# Tuning a minibinder against a 20 kDa chaperonin

The target is the protein annotated as 20 kDa chaperonin, chloroplastic, from Carpediemonas membranifera: MPLTTVAGLKPLFNNVLLKKIVESRKVGGVILPDTARTPLQQATVIAAGPGSYNQAGQLIATSVKEDDKVLFSDFAGHKLSVMGDEYIMVRDSDIIAKLP

The starting design is a 71-residue helical minibinder: SDREEFMRAAEEAGSVDEFVRLVNEVLERVEARYLARYKSGRISQDEFGRRMMAIQARAFAEFDRRLRARQ

In silico complex, binder last:
């Protein structure tokens, strides 16, 4: 119930609400590129806003949707806490890749 | 103000579902106002994004406070 309620507060603009995935082991033994400069994190998309606008005023839709798994840079993310659970809100541009 | 409008909606809600609905309505109105400012050139896209992040963070903070108060 609380998780679905959190997803119900829709992000605005190209903001994306993420929940970090806590792994107890390496992901497939693969070293993620260049983590020394920007730590890459895995997360599940909880909710995604409609998008940003280009210089012509056209909507550029957010590239991810609910339940997508993503790699993101949490350097500029905004940390949120709801009922002791931690979430991070980022812009769509901070998402590096969708994961299978 | 945007904050006062938000708090009024939050106080009016009698359930978690009502809070989400009423707050989303306020957030949509605020976004529409900032979108108009962006389209008219009064704010940049970066300013638009920063303002949307700020009001969204406030919404989650109030949501957390109300959930904790209802425990």
């Amino acid at each position: 119930m609380p998780l679905t309620t959190v997803a119900g507060l829709k992000p605005l603009f190209n903001n994306v609400l993420l929940k970090k995935i806590v792994e107890s082991r390496k992901v497939g033994g693969v070293i993620l590129p260049d983590t020394a400069r920007t730590p890459l994190q895995q997360a599940t998309v909880i909710a995604a806003g409609p998008g940003s606008y280009n210089q012509a005023g056209q909507l550029i839709a957010t590239s991810v949707k609910e339940d997508d798994k993503v790699l993101f840079s949490d350097f500029a993310g905004h940390k949120l806490s709801v009922m002791g659970d931690e979430y991070i809100m980022v812009r769509d541009s901070d998402i590096i890749a969708k994961l299978p | 103000s945007d904050r006062e409008e938000f708090m009024r909606a939050a106080e009016e809600a009698g359930s978690v579902d009502e809070f989400v609905r009423l707050v989303n309505e306020v957030l949509e109105r605020v976004e529409a106002r900032y979108l108009a400012r962006y389209k008219s050139g009064r704010i940049s896209q970066d300013e638009f994004g920063r303002r949307m992040m700020a009001i969204q963070a406030r919404a989650f903070a109030e949501f957390d406070r109300r959930l904790r108060a209802r425990q």

The site combines a largely nonpolar stretch of the target from Thr5 to Phe13, strand residues including His78, Leu80 and Met89, and a patch around Tyr53. The binder covers it with its second and third helices. Nothing here is measured in a lab: all structures and outcomes are computed.

## D64E and Q71Y

Following D64E and Q71Y, predicted binding is reduced. Asp64, in the binder's third helix, packs against the target's Val82 and hydrogen bonds to the backbone of Met83. The longer glutamate keeps the packing but loses the bond. At the binder's tip, tyrosine gives up Gln71's contact with that same methionine. Either loss could matter, and the starting design stays.

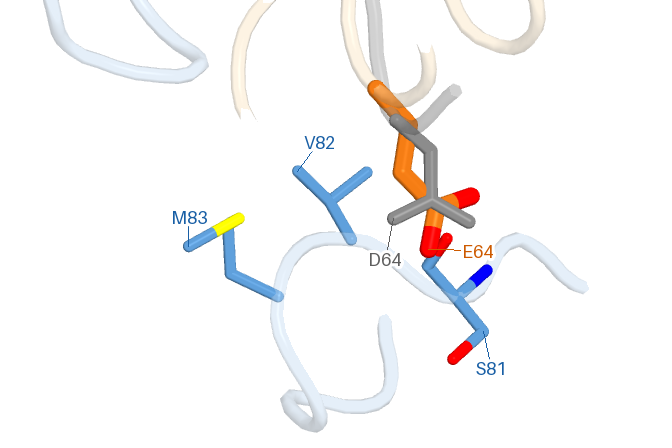
D64E near the target's Ser81, Val82 and Met83, with the old side chain gray, the new one orange and target residues blue. Each close-up shows one of several predicted models, with close polar atoms joined by dashes; the text counts only contacts that most of the models share.

## E31K

Here is the call for E31K: predicted binding is sharply down. Glu31, in the binder's second helix, lies against the target's Leu12 and hydrogen bonds to the backbone of Phe13. Lysine reverses the charge and cannot accept a hydrogen bond, which may explain the drop, although the mutant has no reliable pose to inspect.

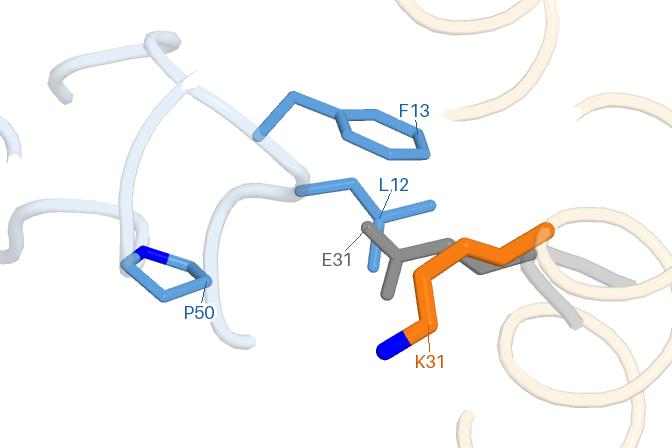
E31K beside the target's Leu12, Phe13 and Pro50.

## R50H and R68Q

The R50H/R68Q mutant looks, in the prediction, like neither a better nor a worse binder than the best design so far. Both third-helix arginines only graze the target, Arg50 at its Arg91 and Arg68 at its Met83 and Gly84. Their replacements are just as peripheral, and neither is kept.

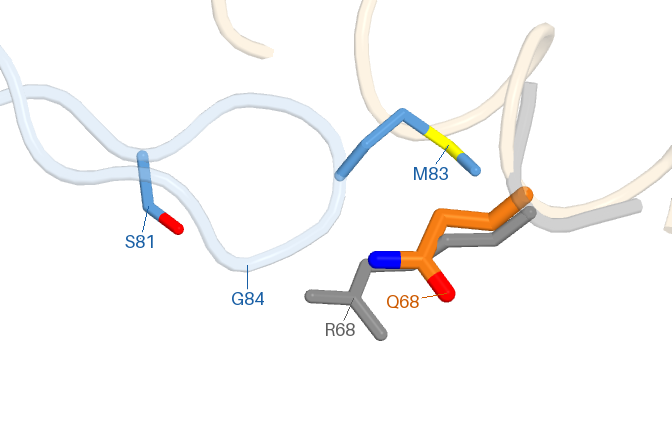
R68Q near the target's Ser81, Met83 and Gly84.

## R68E

It seems that the R68E mutant binds less strongly in the model than the best design so far. Glutamate makes no lasting target contact. Elsewhere, the binder's Lys39 reaches the target's Gly57, but binder residues Val23 and Gln45 lose their contacts with Leu9 and the Tyr53 backbone. Since glutamine was tolerated here, negative charge may be the problem, though the contacts do not show why.

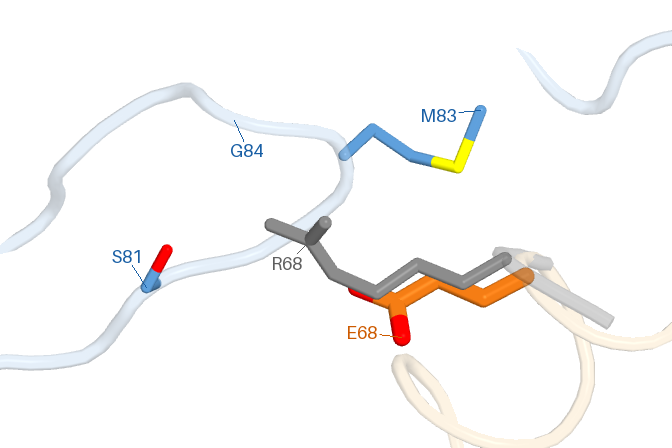
R68E near the target's Ser81, Met83 and Gly84.

## M53F and R70E

The M53F/R70E mutant probably binds better, going by the prediction. Met53, in the binder's third helix, packs against the target's Asn15, His78, Met89 and Val90. Phenylalanine trades Asn15 for Arg91, and its flat, rigid ring plausibly suits this strand surface. The backbone of the binder's Met52 gains a hydrogen bond to the target's Asn15, while Glu31 loses its bond to the target's Phe13.

Position 70 has no lasting contact before or after, making the ring the likelier contributor, but neither mutation is tested alone. Both are carried forward.

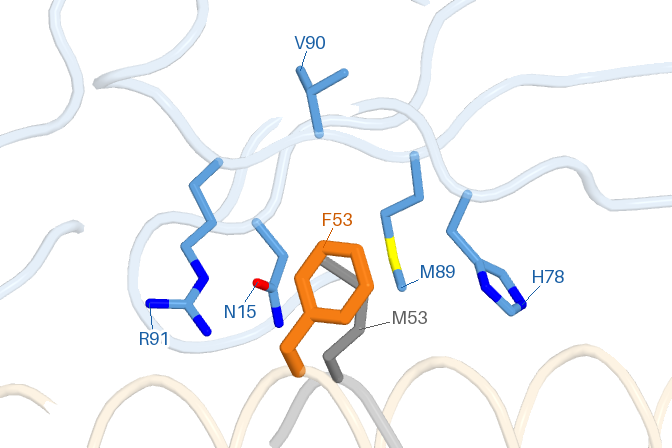
M53F among the target's Asn15, His78, Met89, Val90 and Arg91.

## Y38F and Q56D

Basically, Y38F with Q56D leaves predicted binding where it was. Removing the hydroxyl of the binder's Tyr38 costs a hydrogen bond to the target's Asn54 backbone, though the ring still packs around Tyr53. In the third helix, aspartate keeps Gln56's bond to the target's Leu12 backbone and adds one to Asn15. A loss and a gain may be cancelling, and the pair is set aside.

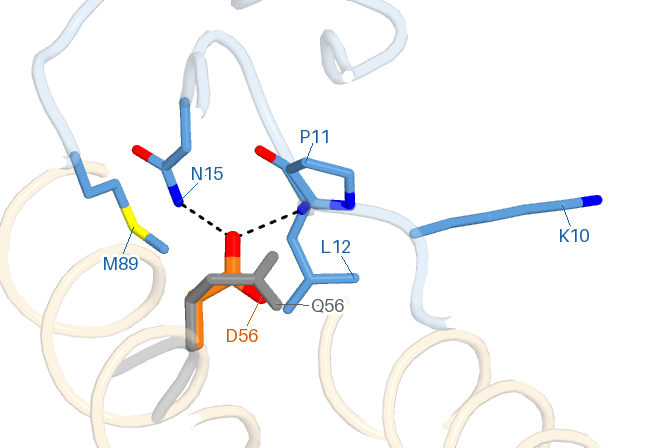
Q56D with the target's Lys10, Pro11, Leu12, Asn15 and Met89.

## Y38S and Q56A

Following Y38S and Q56A, modelled binding is weakened. Both small side chains lose touch with the target, giving up packing and the hydrogen bonds to its Asn54 and Leu12 backbones. The pose shifts: the binder's Phe48 and Met52 leave the target's Phe13, which meets binder residues Tyr34 and Leu35 instead. One or both positions apparently help seat the helices.

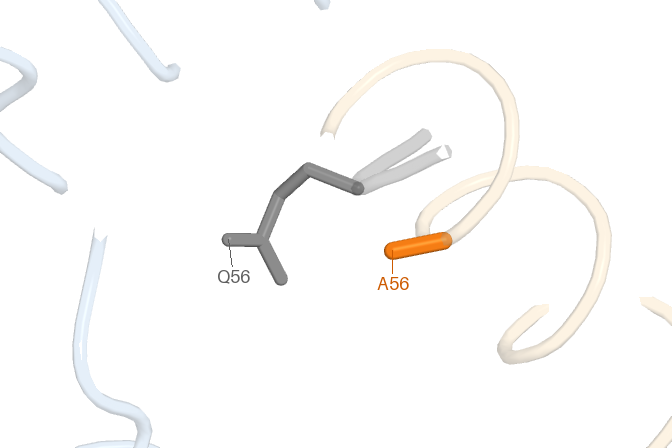
Q56A, with the old binder laid onto the new pose and no target residue close enough to draw.

## E31S and F60N

Here is the call for E31S with F60N: computed binding is far down. The binder's Phe60 sits against the target's Leu9, Leu17, Leu80 and Met89, a greasy patch ill suited to a polar amide. The mutant adopts a different pose, with Asn60 touching the target's Phe13 and hydrogen bonding to Asn15. Serine also loses Glu31's light contacts, so the blame cannot be divided.

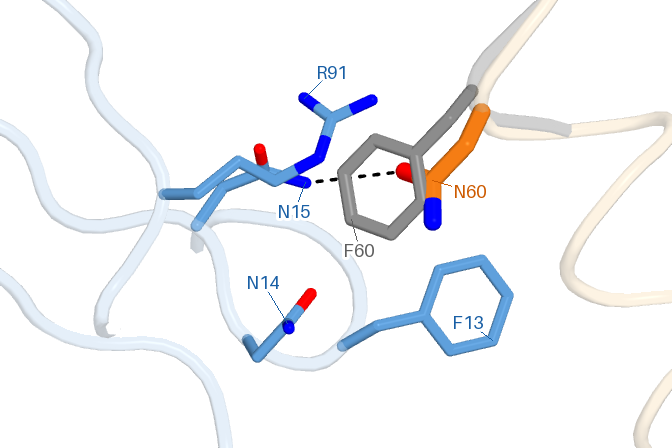
F60N near the target's Phe13, Asn14, Asn15 and Arg91, with the old binder laid onto the new pose.

## F63L

The F63L mutant looks, as modelled, about as good a binder as the best design so far. The third-helix Phe63 covers the target's Thr5, Val6, Leu9 and Val82. Leucine reaches only Val6 and Leu9, while the binder's Asn24 picks up contact with Leu9. A smaller hydrophobic residue seems sufficient in this design, but brings no advantage, so Phe63 stays.

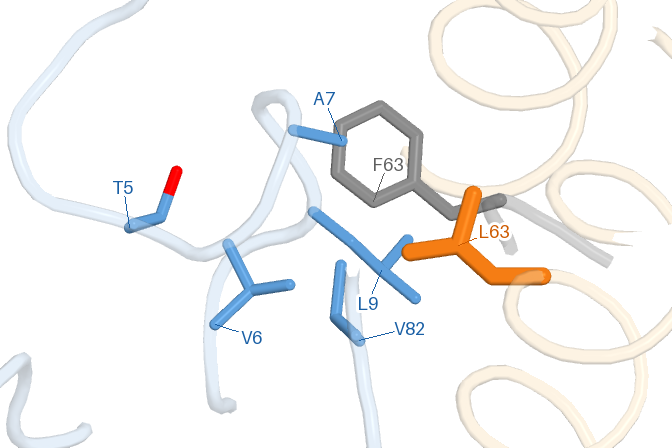
F63L beside the target's Thr5, Val6, Ala7, Leu9 and Val82.

## F53S and Q71F

It seems that the F53S/Q71F mutant binds far less strongly in the prediction, and no dependable pose emerges. Serine is too small to replace the binder's ring across the target's His78, Met89, Val90 and Arg91. That is a plausible cause, but the terminal Gln71, which rests on the target's Met83, is replaced too.

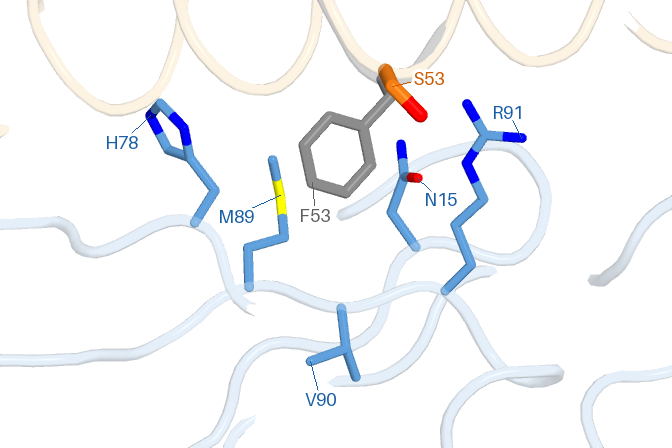
F53S near the target's Asn15, His78, Met89, Val90 and Arg91, with the mutant laid onto the earlier pose.

## L35D

The L35D mutant probably binds much worse, as computed. Leu35, in the binder's second helix, packs against the target's Tyr53, and with aspartate the binder cannot be placed reliably. A short, charged side chain is costly to strip of water beside an aromatic ring, and aspartate is also a poor helix former. Either effect could contribute.

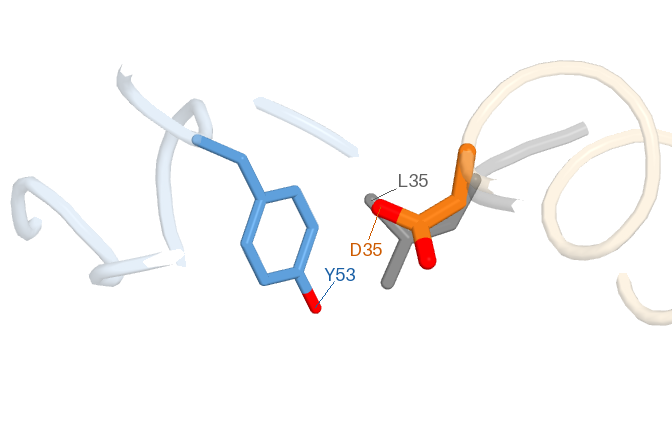
L35D beside the target's Tyr53.

## E31D and F53H

Basically, E31D with F53H pushes predicted binding steeply downward, leaving no trustworthy pose. Aspartate keeps the charge of the binder's Glu31 but shortens its reach toward the target's Leu12 and Phe13. Histidine keeps a ring at binder position 53, but a smaller, more polar one that may suit the target's Met89 and Val90 less well. The two effects are not separated.

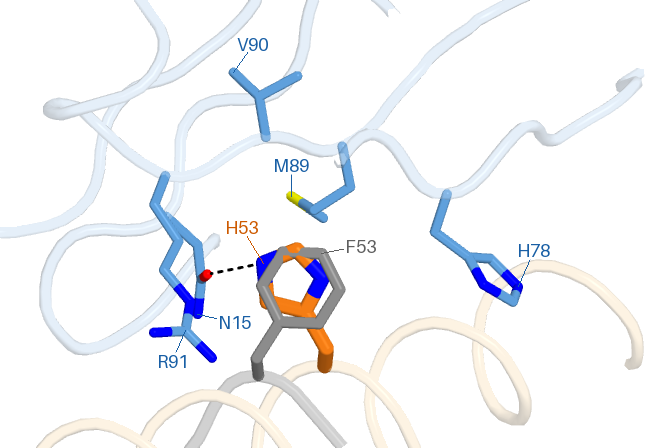
F53H among the target's Asn15, His78, Met89, Val90 and Arg91.

## A57L and F60I

Following A57L and F60I, predicted binding is enhanced. These positions lie about a turn apart on the binder's third helix. Ala57 touches only the target's His78, whereas leucine also reaches Met89. Isoleucine at 60 keeps the target's Leu80 and gains Val6, but gives up Phe60's contacts with Leu9, Leu17 and Met89. The binder's Glu31 also regains its bond to the target's Phe13 backbone, while Gln56 loses contact with Met89.

One side chain grows as its neighbor shrinks, perhaps spreading hydrophobic bulk more comfortably over the strands. The credit belongs to the pair, and both are carried forward.

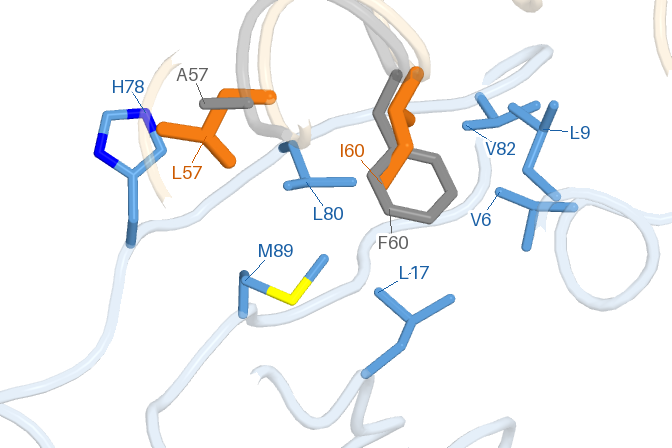
F60I and A57L with the target's Val6, Leu9, Leu17, His78, Leu80, Val82 and Met89.

## V23R and F63L

Here is the call for V23R with F63L: modelled binding is strongly down. Val23, in the binder's second helix, packs on the target's Leu9, which arginine only brushes. Leu63 retains just Leu9 from the ring's broad footprint. The binder's Asn24 loses its hydrogen bonds to the target's Gly8 and Lys10 backbone, and a new salt bridge from binder Asp46 to target Arg91 does not make up for the losses.

Charge beside the target's Leu9 is the natural suspect, since F63L was tolerated earlier. However, that design still had Phe60, so Phe63 may matter more now.

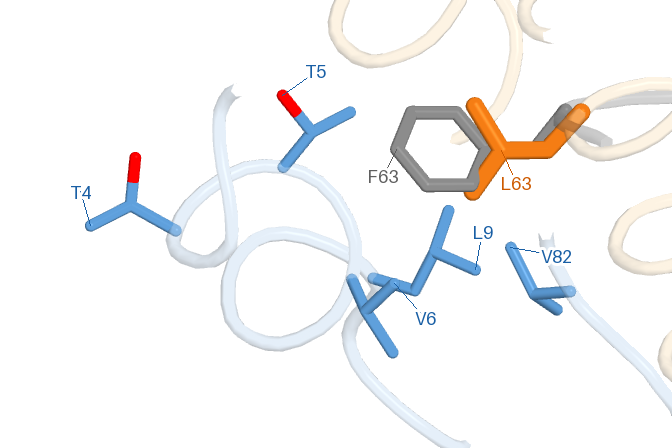
F63L beside the target's Thr4, Thr5, Val6, Leu9 and Val82.

## Q56D

The Q56D mutant looks, in the prediction, like a better binder than the best design so far. The binder's Gln56 packs on the target's Pro11 and hydrogen bonds to the Leu12 backbone. Aspartate keeps both, adds packing on Leu12 and Met89, and hydrogen bonds to Asn15. Nearby, binder residues Ile55 and Ile60 gain contacts with the target's Leu12 and Leu17, respectively.

The short carboxylate seems well placed to bridge two polar groups, and it is kept. Its earlier neutral showing may reflect the accompanying Y38F or the different neighbors at 57 and 60.

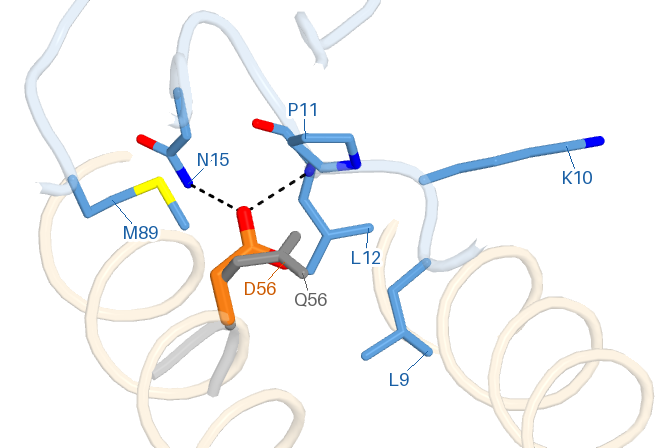
Q56D with the target's Leu9, Lys10, Pro11, Leu12, Asn15 and Met89.

## Q71M

It seems that the Q71M mutant binds less strongly, as modelled, than the best design so far. Methionine at the binder's tip packs on the target's Met83, just as glutamine does. The only contact lost is a distant one, between binder Val16 and target Thr4, so the local contacts do not explain the decline. Gln71 stays.

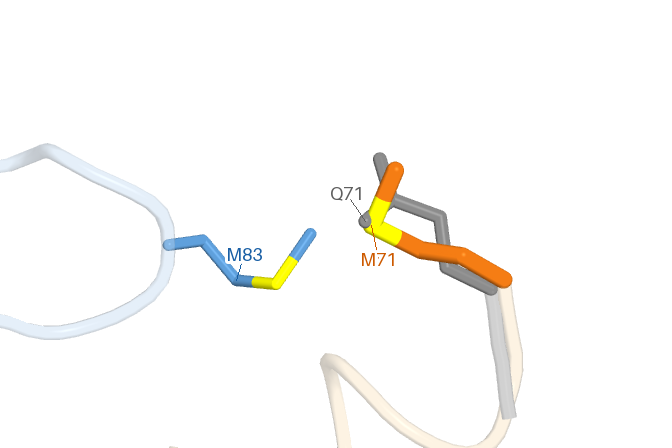
Q71M beside the target's Met83.

## What this target wants

The best design overall carries M53F, Q56D, A57L, F60I and R70E, and is predicted to bind far better than the start, with a confidently modelled interface: SDREEFMRAAEEAGSVDEFVRLVNEVLERVEARYLARYKSGRISQDEFGRRMFAIDLRAIAEFDRRLRAEQ

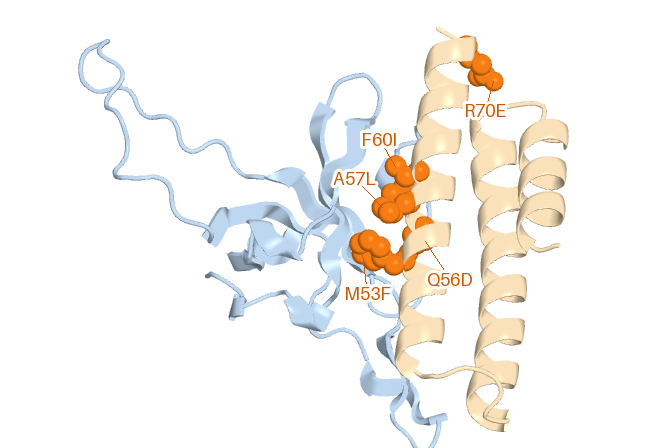
The final complex, with the target pale blue, the binder pale orange and the side chains that differ from the start as orange spheres.

The predictions favor a hydrophobic face on the binder's third helix: phenylalanine at 53 over the target's His78 and Met89 to Arg91, aliphatic residues at 57 and 60 around its Leu80, and a large nonpolar residue at 63 against its Val6 and Leu9. On the second helix, they favor keeping Val23 against the target's Leu9, and Leu35 and Tyr38 against its Tyr53.

The favored polar groups are those that reach the target's backbone. The binder's Asp56 bridges the Leu12 backbone and Asn15, while its Asn24, Glu31 and Asp64 bond to the backbone at Gly8 and Lys10, at Phe13, and at Met83, respectively.

The predictions disfavor lysine at binder position 31, aspartate at 35, glutamate at 68 and methionine at 71. On evidence from paired mutations only, they also argue against arginine at 23, small or polar residues at 53 and 60, and cutting 38 and 56 back to tiny side chains.